The target is a Sphingomonas protein containing an RNA polymerase sigma factor 70 region 4 type 2 domain. Its site combines a largely hydrophobic helical surface with an adjoining loop and has charged residues at its edges.

Target sequence: MDSVMNRDDIAARYRAAFQALPARTRTVFWLHCMLGRKISVVAQELTIPTVEVEDHLAAALVAIGSALDAQAVDAPVGE

The binder was an antibody Fv, numbered sequentially along each chain, with this starting sequence: VH: QVQLQESGPGLVKPSETLSLTCTVSGSSISSYNFHWVRQPPGKGLEGLGVIFFIDIEKYNSALMSRVTISKDNSKSQVSLKMSSLTAADTAVYYCARTYKYRGMDVWGQGTTVTVSS VL: DIQMTQSPSSLSASLGDRVTISCSASQGIKDILNWYQQKPDGTVKLLIYYASSLASGVPSRFSGSGSGTDYTLTISSLQPEDIATYYCQQYYSEEFTFGGGTKLEIK

Backbone model:
Amino acid sequence: MDSVMNRDDIAARYRAAFQALPARTRTVFWLHCMLGRKISVVAQELTIPTVEVEDHLAAALVAIGSALDAQAVDAPVGE
Amino acid sequence: QVQLQESGPGLVKPSETLSLTCTVSGSSISSYNFHWVRQPPGKGLEGLGVIFFIDIEKYNSALMSRVTISKDNSKSQVSLKMSSLTAADTAVYYCARTYKYRGMDVWGQGTTVTVSS
Amino acid sequence: DIQMTQSPSSLSASLGDRVTISCSASQGIKDILNWYQQKPDGTVKLLIYYASSLASGVPSRFSGSGSGTDYTLTISSLQPEDIATYYCQQYYSEEFTFGGGTKLEIK
């Protein structure tokens, strides 16, 4: 019998997925998705190319999306 | 239409713990960040902290030892607890949400809390 | 911490006037600055985000400008309903600091 995941379990999976990101990926995701810095600003702040920022964001969305593969939750906040 | 409504006691005693609840209607809370902001009488707005949609909290550094923000997704509620109250904590308390980098786009009406000995 | 200084703290202006309110940050905030309006009844709403982006439903007489540390809110033609206190807020750091506010009255 498959159990129904409640919303508190979903929030805990968000937190775990975020904490499990590689350090640079986590920082990029935090600065862009949580603090709202534009990709170009994040690139300048971290002294990396904008394509690398975009790669980190894509990796973060995949990792967080995979952890949230339950029917009740859409992809995390982002572009 | 999304609405935020603060609720809690209007009068509390010094040294006690304030408990406020922000109830969200018209939207789930799972994709949004929620802030608590207060305004003492005759003064400006002061942020108390935020709970992000990924269930991580950040607090105003001057208050972080006394403030806890939590949420209950099943009830669409965001809560504030503040311990060790003094008269300086008398204020109107607001909850507000943010979505991405768009600022606090929805605010509650505010609830007045008086700390009186 | 990033400190936000608003000026003036209060002002009176006539209907139809162009009004400007200034906000200065203690360090660069990369345009990550919001403006809010608080009506006399305590109701707060977002006017401007990201320094110059107009929030949904906000009249076009409101605009934001600036960069680096110095930002401005402009009301091109003051209306009676613009009686309010205006706050800037930086969203660059996790303190999300508000300015001290500018109280606007109509004379």
């Amino acid at each position: 019998m498959d159990s129904v995941m409640n919303r508190d379990d979903i929030a805990a999976r968000y937190r775990a997925a975020f904490q499990a990101l590689p350090a640079r990926t986590r920082t990029v995701f935090w600065l862009h998705c949580m603090l709202g810095r534009k990709i170009s600003v994040v690139a300048q702040e971290l002294t990396i190319p904008t394509v690398e920022v975009e790669d980190h964001l894509a990796a973060a969305l995949v990792a967080i999306g995979s952890a949230l593969d339950a029917q009740a939750v859409d992809a995390p906040v982002g572009e | 239409q999304v609405q935020l409504q603060e609720s809690g006691p209007g009068l509390v005693k010094p040294s006690e713990t304030l408990s406020l609840t922000c109830t969200v209607s018209g939207s789930s809370i799972s994709s949004y960040n929620f802030h608590w902001v207060r305004q003492p009488p005759g003064k400006g707005l002061e942020g108390l902290g935020v709970i992000f949609f990924i269930d991580i909290e950040k607090y105003n550094s001057a208050l972080m030892s006394r403030v806890t923000i939590s949420k209950d997704n099943s009830k669409s509620q965001v809560s504030l607890k503040m311990s060790s109250l003094t008269a300086a904590d008398t204020a109107v308390y607001y909850c507000a949400r943010t979505y991405k980098y768009r600022g606090m786009d929805v605010w509650g009406q505010g609830t007045t809390v008086t700390v009186s000995s | 911490d990033i400190q936000m200084t608003q000026s003036p703290s209060s002002l009176s202006a006539s209907l139809g006037d162009r009004v400007t309110i200034s906000c200065s940050a203690s360090q660069g905030i990369k345009d990550i600055l919001n403006w809010y309006q608080q009506k006399p009844d305590g109701t707060v709403k977002l006017l401007i985000y990201y320094a110059s982006s107009l929030a949904s439903g906000v009249p076009s007489r409101f605009s934001g400008s600036g960069s680096g540390t110095d930002y401005t809110l402009t009301i091109s033609s003051l209306q009676p309903e613009d009686i309010a206190t205006y706050y800037c807020q930086q969203y660059y750091s996790e303190e999300f600091t508000f300015g001290g506010g500018t109280k606007l009255e109509i004379k």

At the outset, CDR-H2 covered target Tyr14, Phe18, Trp30 and Met34, while the light chain met the loop from target Leu35 to Lys38. All structures and effects on binding described here were computed by a prediction model, not measured in a laboratory.

The first trial made heavy-chain Lys58Tyr in CDR-H2, where the lysine lay against target Trp30. Predicted binding was essentially unchanged, and the lysine stayed. Tyrosine found no steady partner, so this contact probably mattered little.

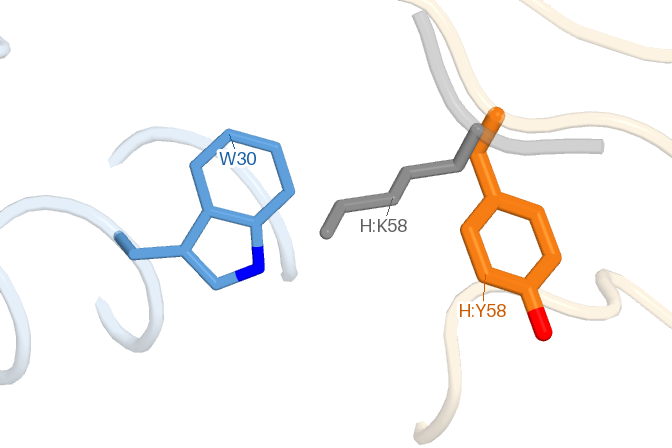
Heavy-chain Lys58Tyr near target Trp30, with the old side chain gray, the new one orange and target residues blue. In every panel, a dashed line is a polar contact in that particular model; the text follows the consensus of the predictions, so the two can differ.

Light-chain Glu94Leu, in CDR-L3, replaced a glutamate that hydrogen-bonded to target Trp30 and touched Leu35. The predicted effect was negative. No reliable pose emerged, perhaps because leucine cannot accept a hydrogen bond from the indole.

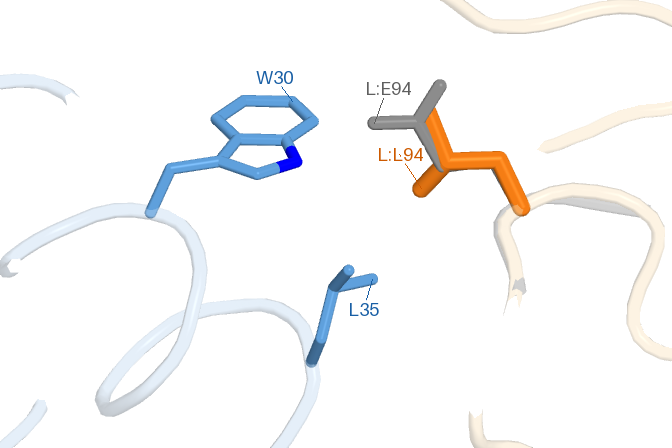
Light-chain Glu94Leu overlaid on the working design's pose, near target Trp30 and Leu35.

Next came heavy-chain Phe53Leu in CDR-H2 and Tyr99Phe in CDR-H3. Phe53 had touched target Tyr14 and Met34, while Tyr99 had no steady contact. Predicted binding was improved, and the pair entered the working design. The pose shifted, placing Leu53 against target Phe29 and Met34, with Phe99 still unengaged. Heavy-chain Asn33 gained a hydrogen bond to the target Cys33 backbone, and heavy-chain Lys100 and Tyr101 reached target His32, although a few contacts elsewhere were lost. The smaller leucine may have allowed this reseating, but neither mutation was tested alone.

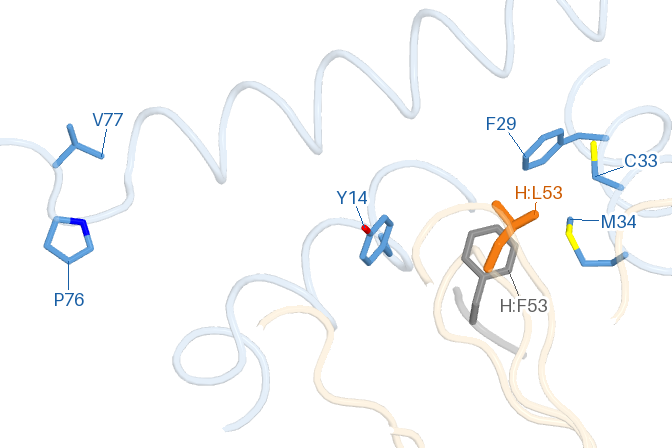
Heavy-chain Phe53Leu with target Tyr14, Phe29, Cys33 and Met34.

Heavy-chain Phe52Ile and Leu53Ile changed neighbours in CDR-H2, which touched target Trp30 and Phe29 respectively and shared Met34. The modelled interface deteriorated sharply, leaving no dependable pose. Isoleucine branches close to the backbone and may have fitted poorly at either position.

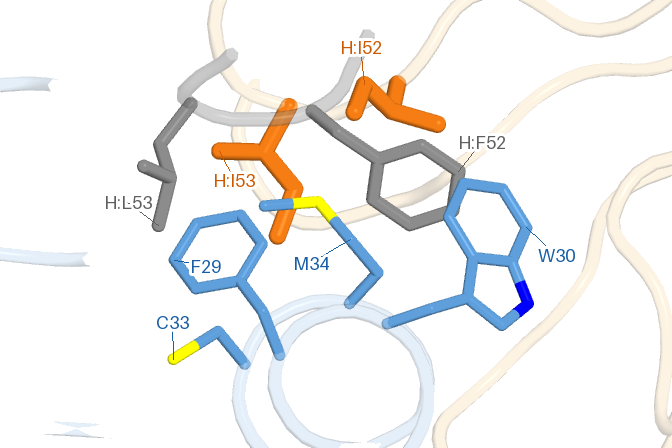
Heavy-chain Phe52Ile and Leu53Ile with target Phe29, Trp30 and Met34.

Heavy-chain Phe52Leu was then paired with Tyr101Trp in CDR-H3. Phe52 rested on target Trp30 and Met34, and Tyr101 on target His32, Gly36 and Lys38. The pair was expected to reduce affinity greatly. The binder could not be placed with confidence, possibly through the loss of one ring or the enlargement of the other.

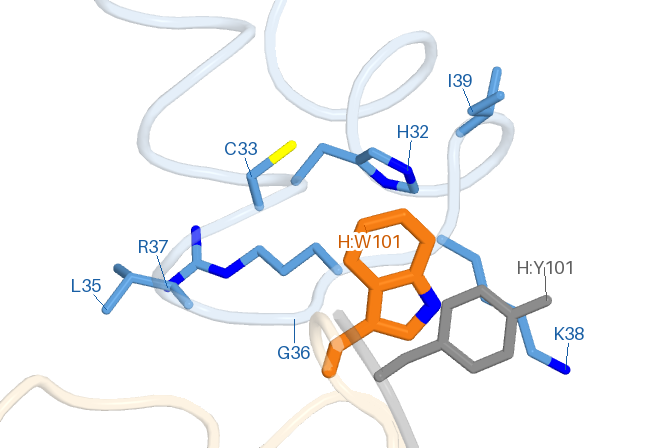
Heavy-chain Tyr101Trp overlaid on the working design's pose, near target His32, Gly36 and Lys38.

Another trial combined heavy-chain Leu53Gly, at the contact with target Phe29 and Met34, and light-chain Phe96Val, at the CDR-L3 contact with target Leu35. The predicted effect was strongly negative, with no settled pose. Both mutations removed hydrophobic bulk and plausibly left gaps.

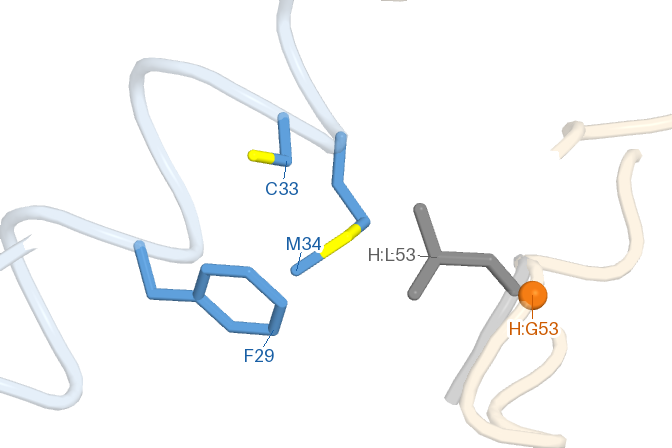
Heavy-chain Leu53Gly overlaid on the working design's pose, near target Phe29 and Met34.

Heavy-chain Ile56Leu and Tyr101Met altered a CDR-H2 residue lying on target Phe18 and Trp30 and the tyrosine beside target His32, Gly36 and Lys38. Predicted binding was much reduced, and the pose became uncertain. Both replacements can pack against nonpolar surfaces, so shape may have mattered at one or both sites.

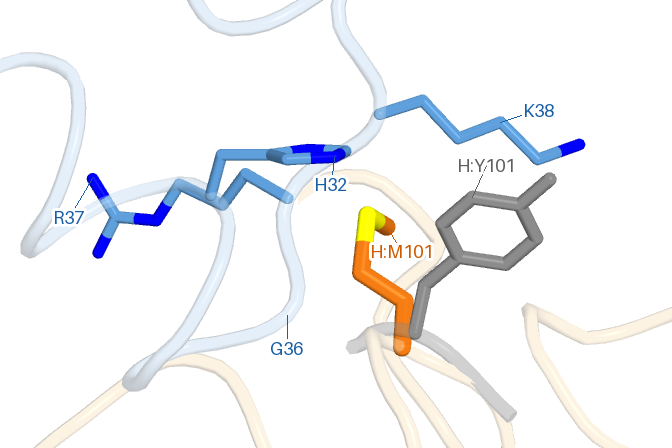
Heavy-chain Tyr101Met overlaid on the working design's pose, near target His32, Gly36 and Lys38.

Heavy-chain Ile54Val shortened a CDR-H2 side chain that touched target Phe18, Phe29 and Met34. The modelled interface improved, and valine joined the working design. It kept Phe18 and Met34 but lost Phe29, while heavy-chain Asp55 lost a backbone hydrogen bond to target Arg15. These contacts do not explain the gain, though a smaller side chain may have eased crowding.

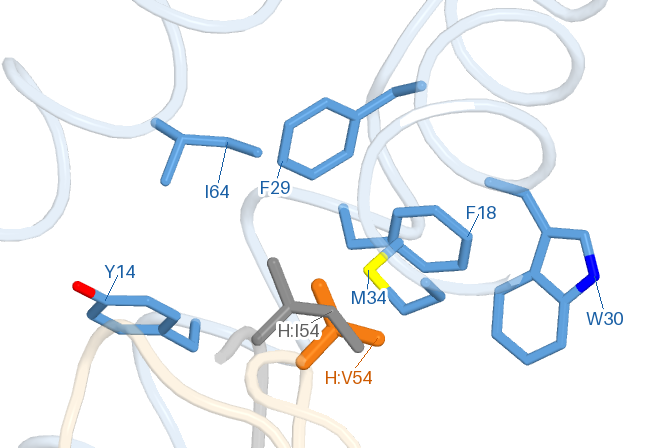
Heavy-chain Ile54Val with target Phe18, Phe29 and Met34.

In CDR-L2, light-chain Tyr50Arg replaced a tyrosine that lay against target Lys38 and hydrogen-bonded to its backbone. Predicted binding fell steeply, and no trustworthy pose remained. A positive charge beside target Arg37 and Lys38 was probably unfavorable, as was losing the ring.

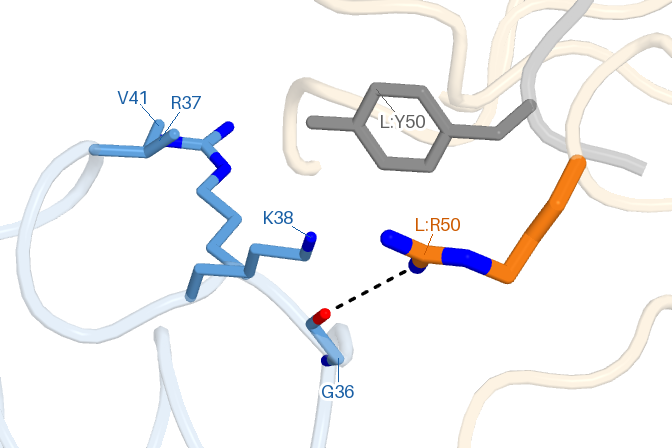
Light-chain Tyr50Arg with target Gly36, Arg37 and Lys38.

Heavy-chain Asp55Gln, in CDR-H2, was tried with light-chain Glu94Leu. Asp55 formed salt bridges with target Arg7 and Arg15 and touched Ala11, while Glu94 now touched only target Leu35. The predicted effect was severely negative, without a reliable pose. Neutral glutamine cannot form salt bridges, but Glu94Leu had already been unfavorable alone, so either could have contributed.

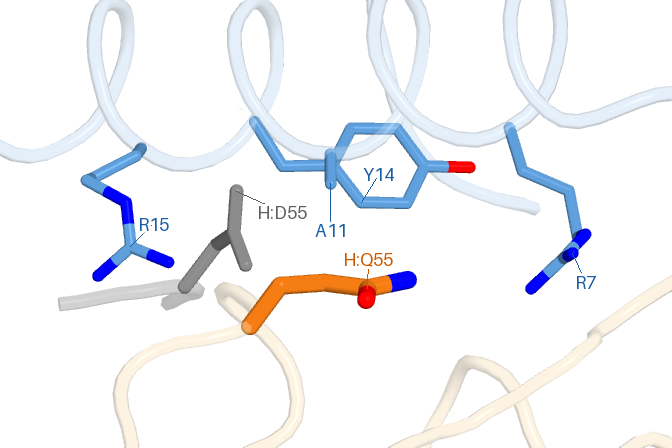
Heavy-chain Asp55Gln with target Arg7, Ala11 and Arg15.

Heavy-chain Phe52Met and light-chain Glu94Ile changed the ring on target Trp30 and Met34 and the glutamate by target Leu35. Together they were expected to reduce affinity substantially. No clear pose was found, and the cause may have been the lost ring, the lost carboxylate or both.

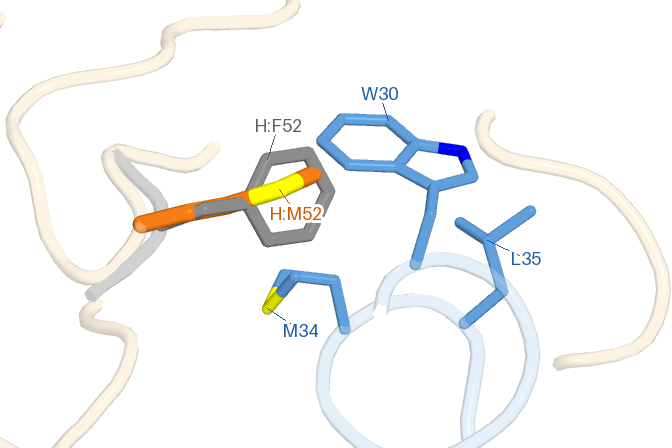
Heavy-chain Phe52Met overlaid on the working design's pose, near target Trp30 and Met34.

The following trial made heavy-chain Ser30Asn in CDR-H1 and light-chain Tyr91Asp in CDR-L3. The serine touched target Tyr14, and the tyrosine target Gly36. Predicted binding was greatly improved, and both were carried forward. Asn30 stayed on Tyr14, while Asp91 formed a backbone-to-backbone hydrogen bond with Gly36. Heavy-chain Phe99 reached target Cys33, and light-chain Lys30 and Ile32 met target Val41 and Gly36 respectively. A small acidic residue may have let this positively charged loop approach more closely, although the two mutations were never separated.

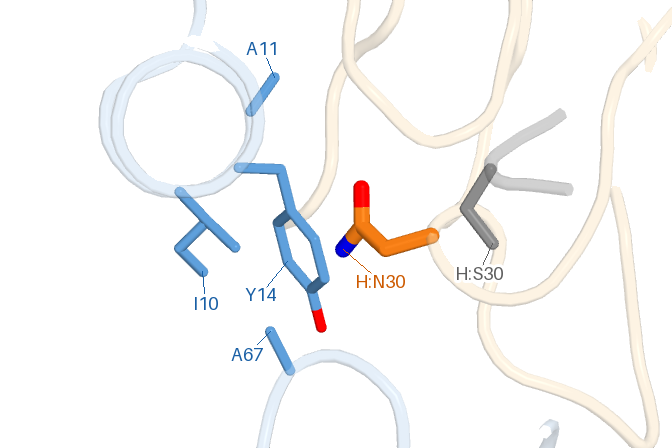
Heavy-chain Ser30Asn with target Ile10, Ala11 and Tyr14.

Heavy-chain Phe52Pro and Phe99Trp replaced the rings on target Trp30 and Met34 and on target Cys33 and Gln71, respectively. The modelled interface deteriorated badly and had no confident placement. Proline may have distorted CDR-H2, or tryptophan may have been too bulky.

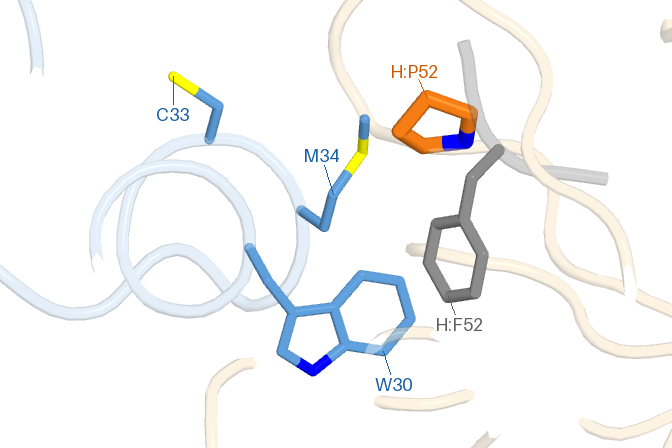
Heavy-chain Phe52Pro with target Trp30, Cys33 and Met34.

Light-chain Tyr92Phe and Phe96Met both lay in CDR-L3. Tyr92 touched and hydrogen-bonded to target Arg37 and Glu45, and Phe96 touched target Leu35. The predicted effect was strongly negative. Phe92 kept its packing and backbone hydrogen bond with Arg37 but lost the side-chain bonds and Glu45, while Met96 had no steady contact. Some heavy-chain contacts also disappeared. The missing hydroxyl and the missing ring were both plausible causes.

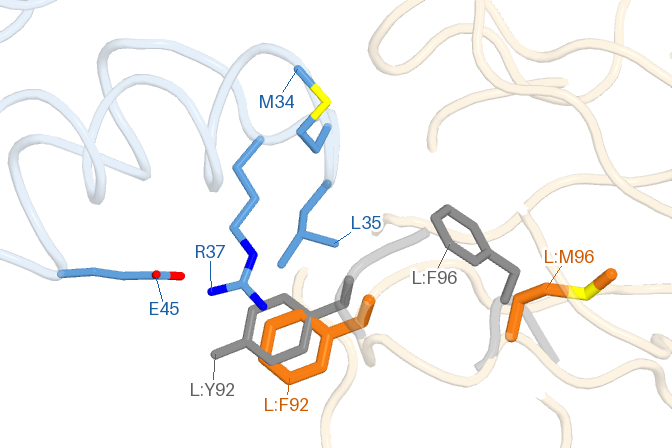
Light-chain Tyr92Phe and Phe96Met with target Leu35, Arg37 and Glu45.

Heavy-chain Asp55Gly removed a side chain that, by then, formed a salt bridge with target Arg7 and touched Ala11 and Arg15. Predicted binding was sharply reduced. Glycine kept only a backbone hydrogen bond to Arg15, which the working design had regained. Heavy-chain Asn33 moved its hydrogen bond from target Cys33 to Met34, and heavy-chain Tyr101 left target His32. This single mutation suggested that the aspartate's charge and packing helped anchor the binder.

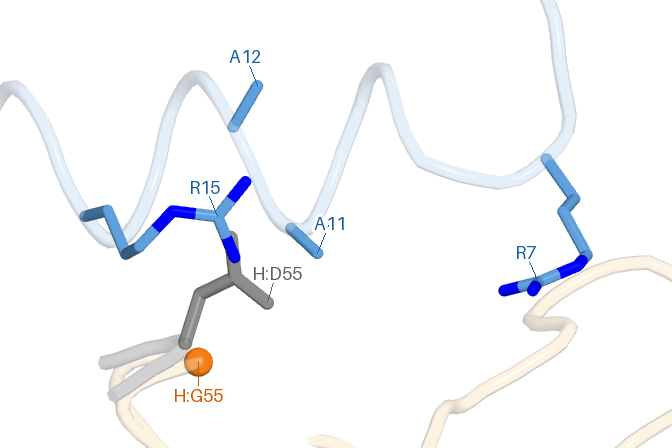
Heavy-chain Asp55Gly with target Arg7, Ala11 and Arg15.

Heavy-chain Leu53Phe and Val54Leu enlarged two residues that both touched target Phe29 and Met34, with Val54 also on Phe18. A large loss of affinity was predicted, and no stable pose appeared. Crowding was a likely reason, consistent with the earlier gains when these positions became smaller.

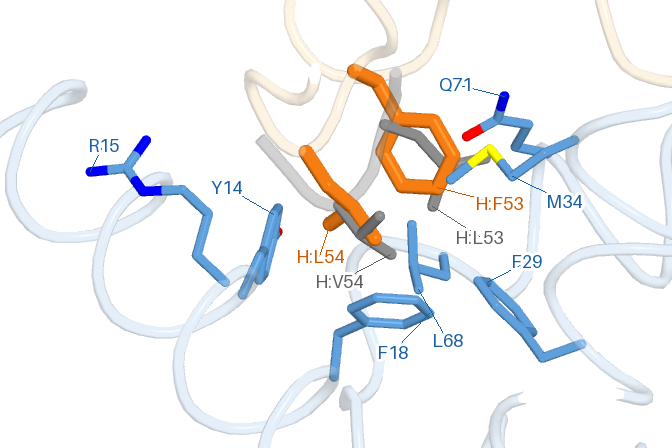
Heavy-chain Leu53Phe and Val54Leu with target Phe18, Phe29 and Met34.

Heavy-chain Asp55Trp and Glu57Asp changed the aspartate by target Arg7, Ala11 and Arg15 and a CDR-H2 glutamate that no longer had a steady contact. The predicted effect was heavily negative, with the pose unresolved. Losing the charge at position 55 again seemed a likely cause, though Glu57Asp was not tested alone.

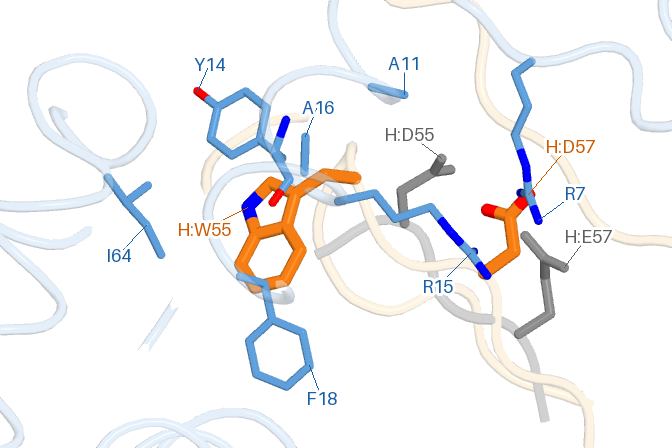
Heavy-chain Asp55Trp and Glu57Asp overlaid on the working design's pose, near target Arg7, Ala11 and Arg15.

The best design overall carried heavy-chain Ser30Asn, Phe53Leu, Ile54Val and Tyr99Phe, plus light-chain Tyr91Asp. Its interface was confidently modelled, and its predicted binding was far better than at the start.

Final sequence: VH: QVQLQESGPGLVKPSETLSLTCTVSGSSINSYNFHWVRQPPGKGLEGLGVIFLVDIEKYNSALMSRVTISKDNSKSQVSLKMSSLTAADTAVYYCARTFKYRGMDVWGQGTTVTVSS VL: DIQMTQSPSSLSASLGDRVTISCSASQGIKDILNWYQQKPDGTVKLLIYYASSLASGVPSRFSGSGSGTDYTLTISSLQPEDIATYYCQQDYSEEFTFGGGTKLEIK

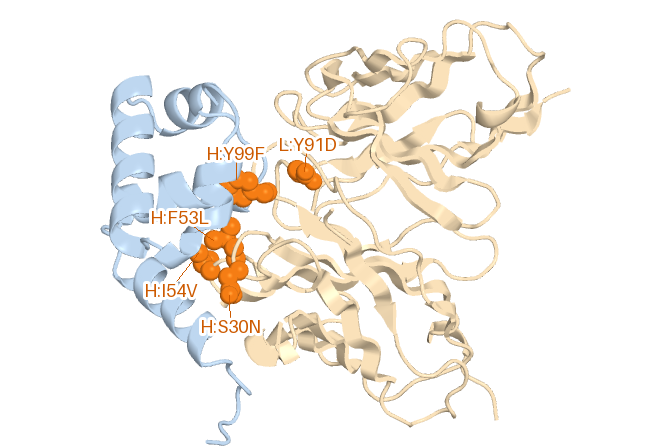
The whole final complex, with the target pale blue, the binder pale orange and side chains that differ from the start as orange spheres.

Against target Phe18, Phe29, Trp30 and Met34, the predictions favored closely fitted hydrophobic residues: heavy-chain Phe52, Leu53, Val54 and Ile56, with modest size at positions 53 and 54. Beside target Arg7 and Arg15, they favored the negative charge of heavy-chain Asp55. Along the target's His32 to Lys38 stretch, they favored rings at heavy-chain Phe99 and Tyr101 and light-chain Tyr50 and Phe96, hydrogen bonds to the backbone, and the hydroxyl of light-chain Tyr92 reaching Arg37 and Glu45. Light-chain Asp91 and heavy-chain Asn30 were favored as a pair.

The clearest changes to avoid, each predicted to be unfavorable alone, were glycine at heavy-chain position 55, arginine at light-chain position 50 and leucine at light-chain position 94. Every variant replacing heavy-chain Phe52 or Tyr101 or light-chain Phe96 also fared much worse in the predictions, but each carried a second mutation, so the case for keeping those rings was less direct.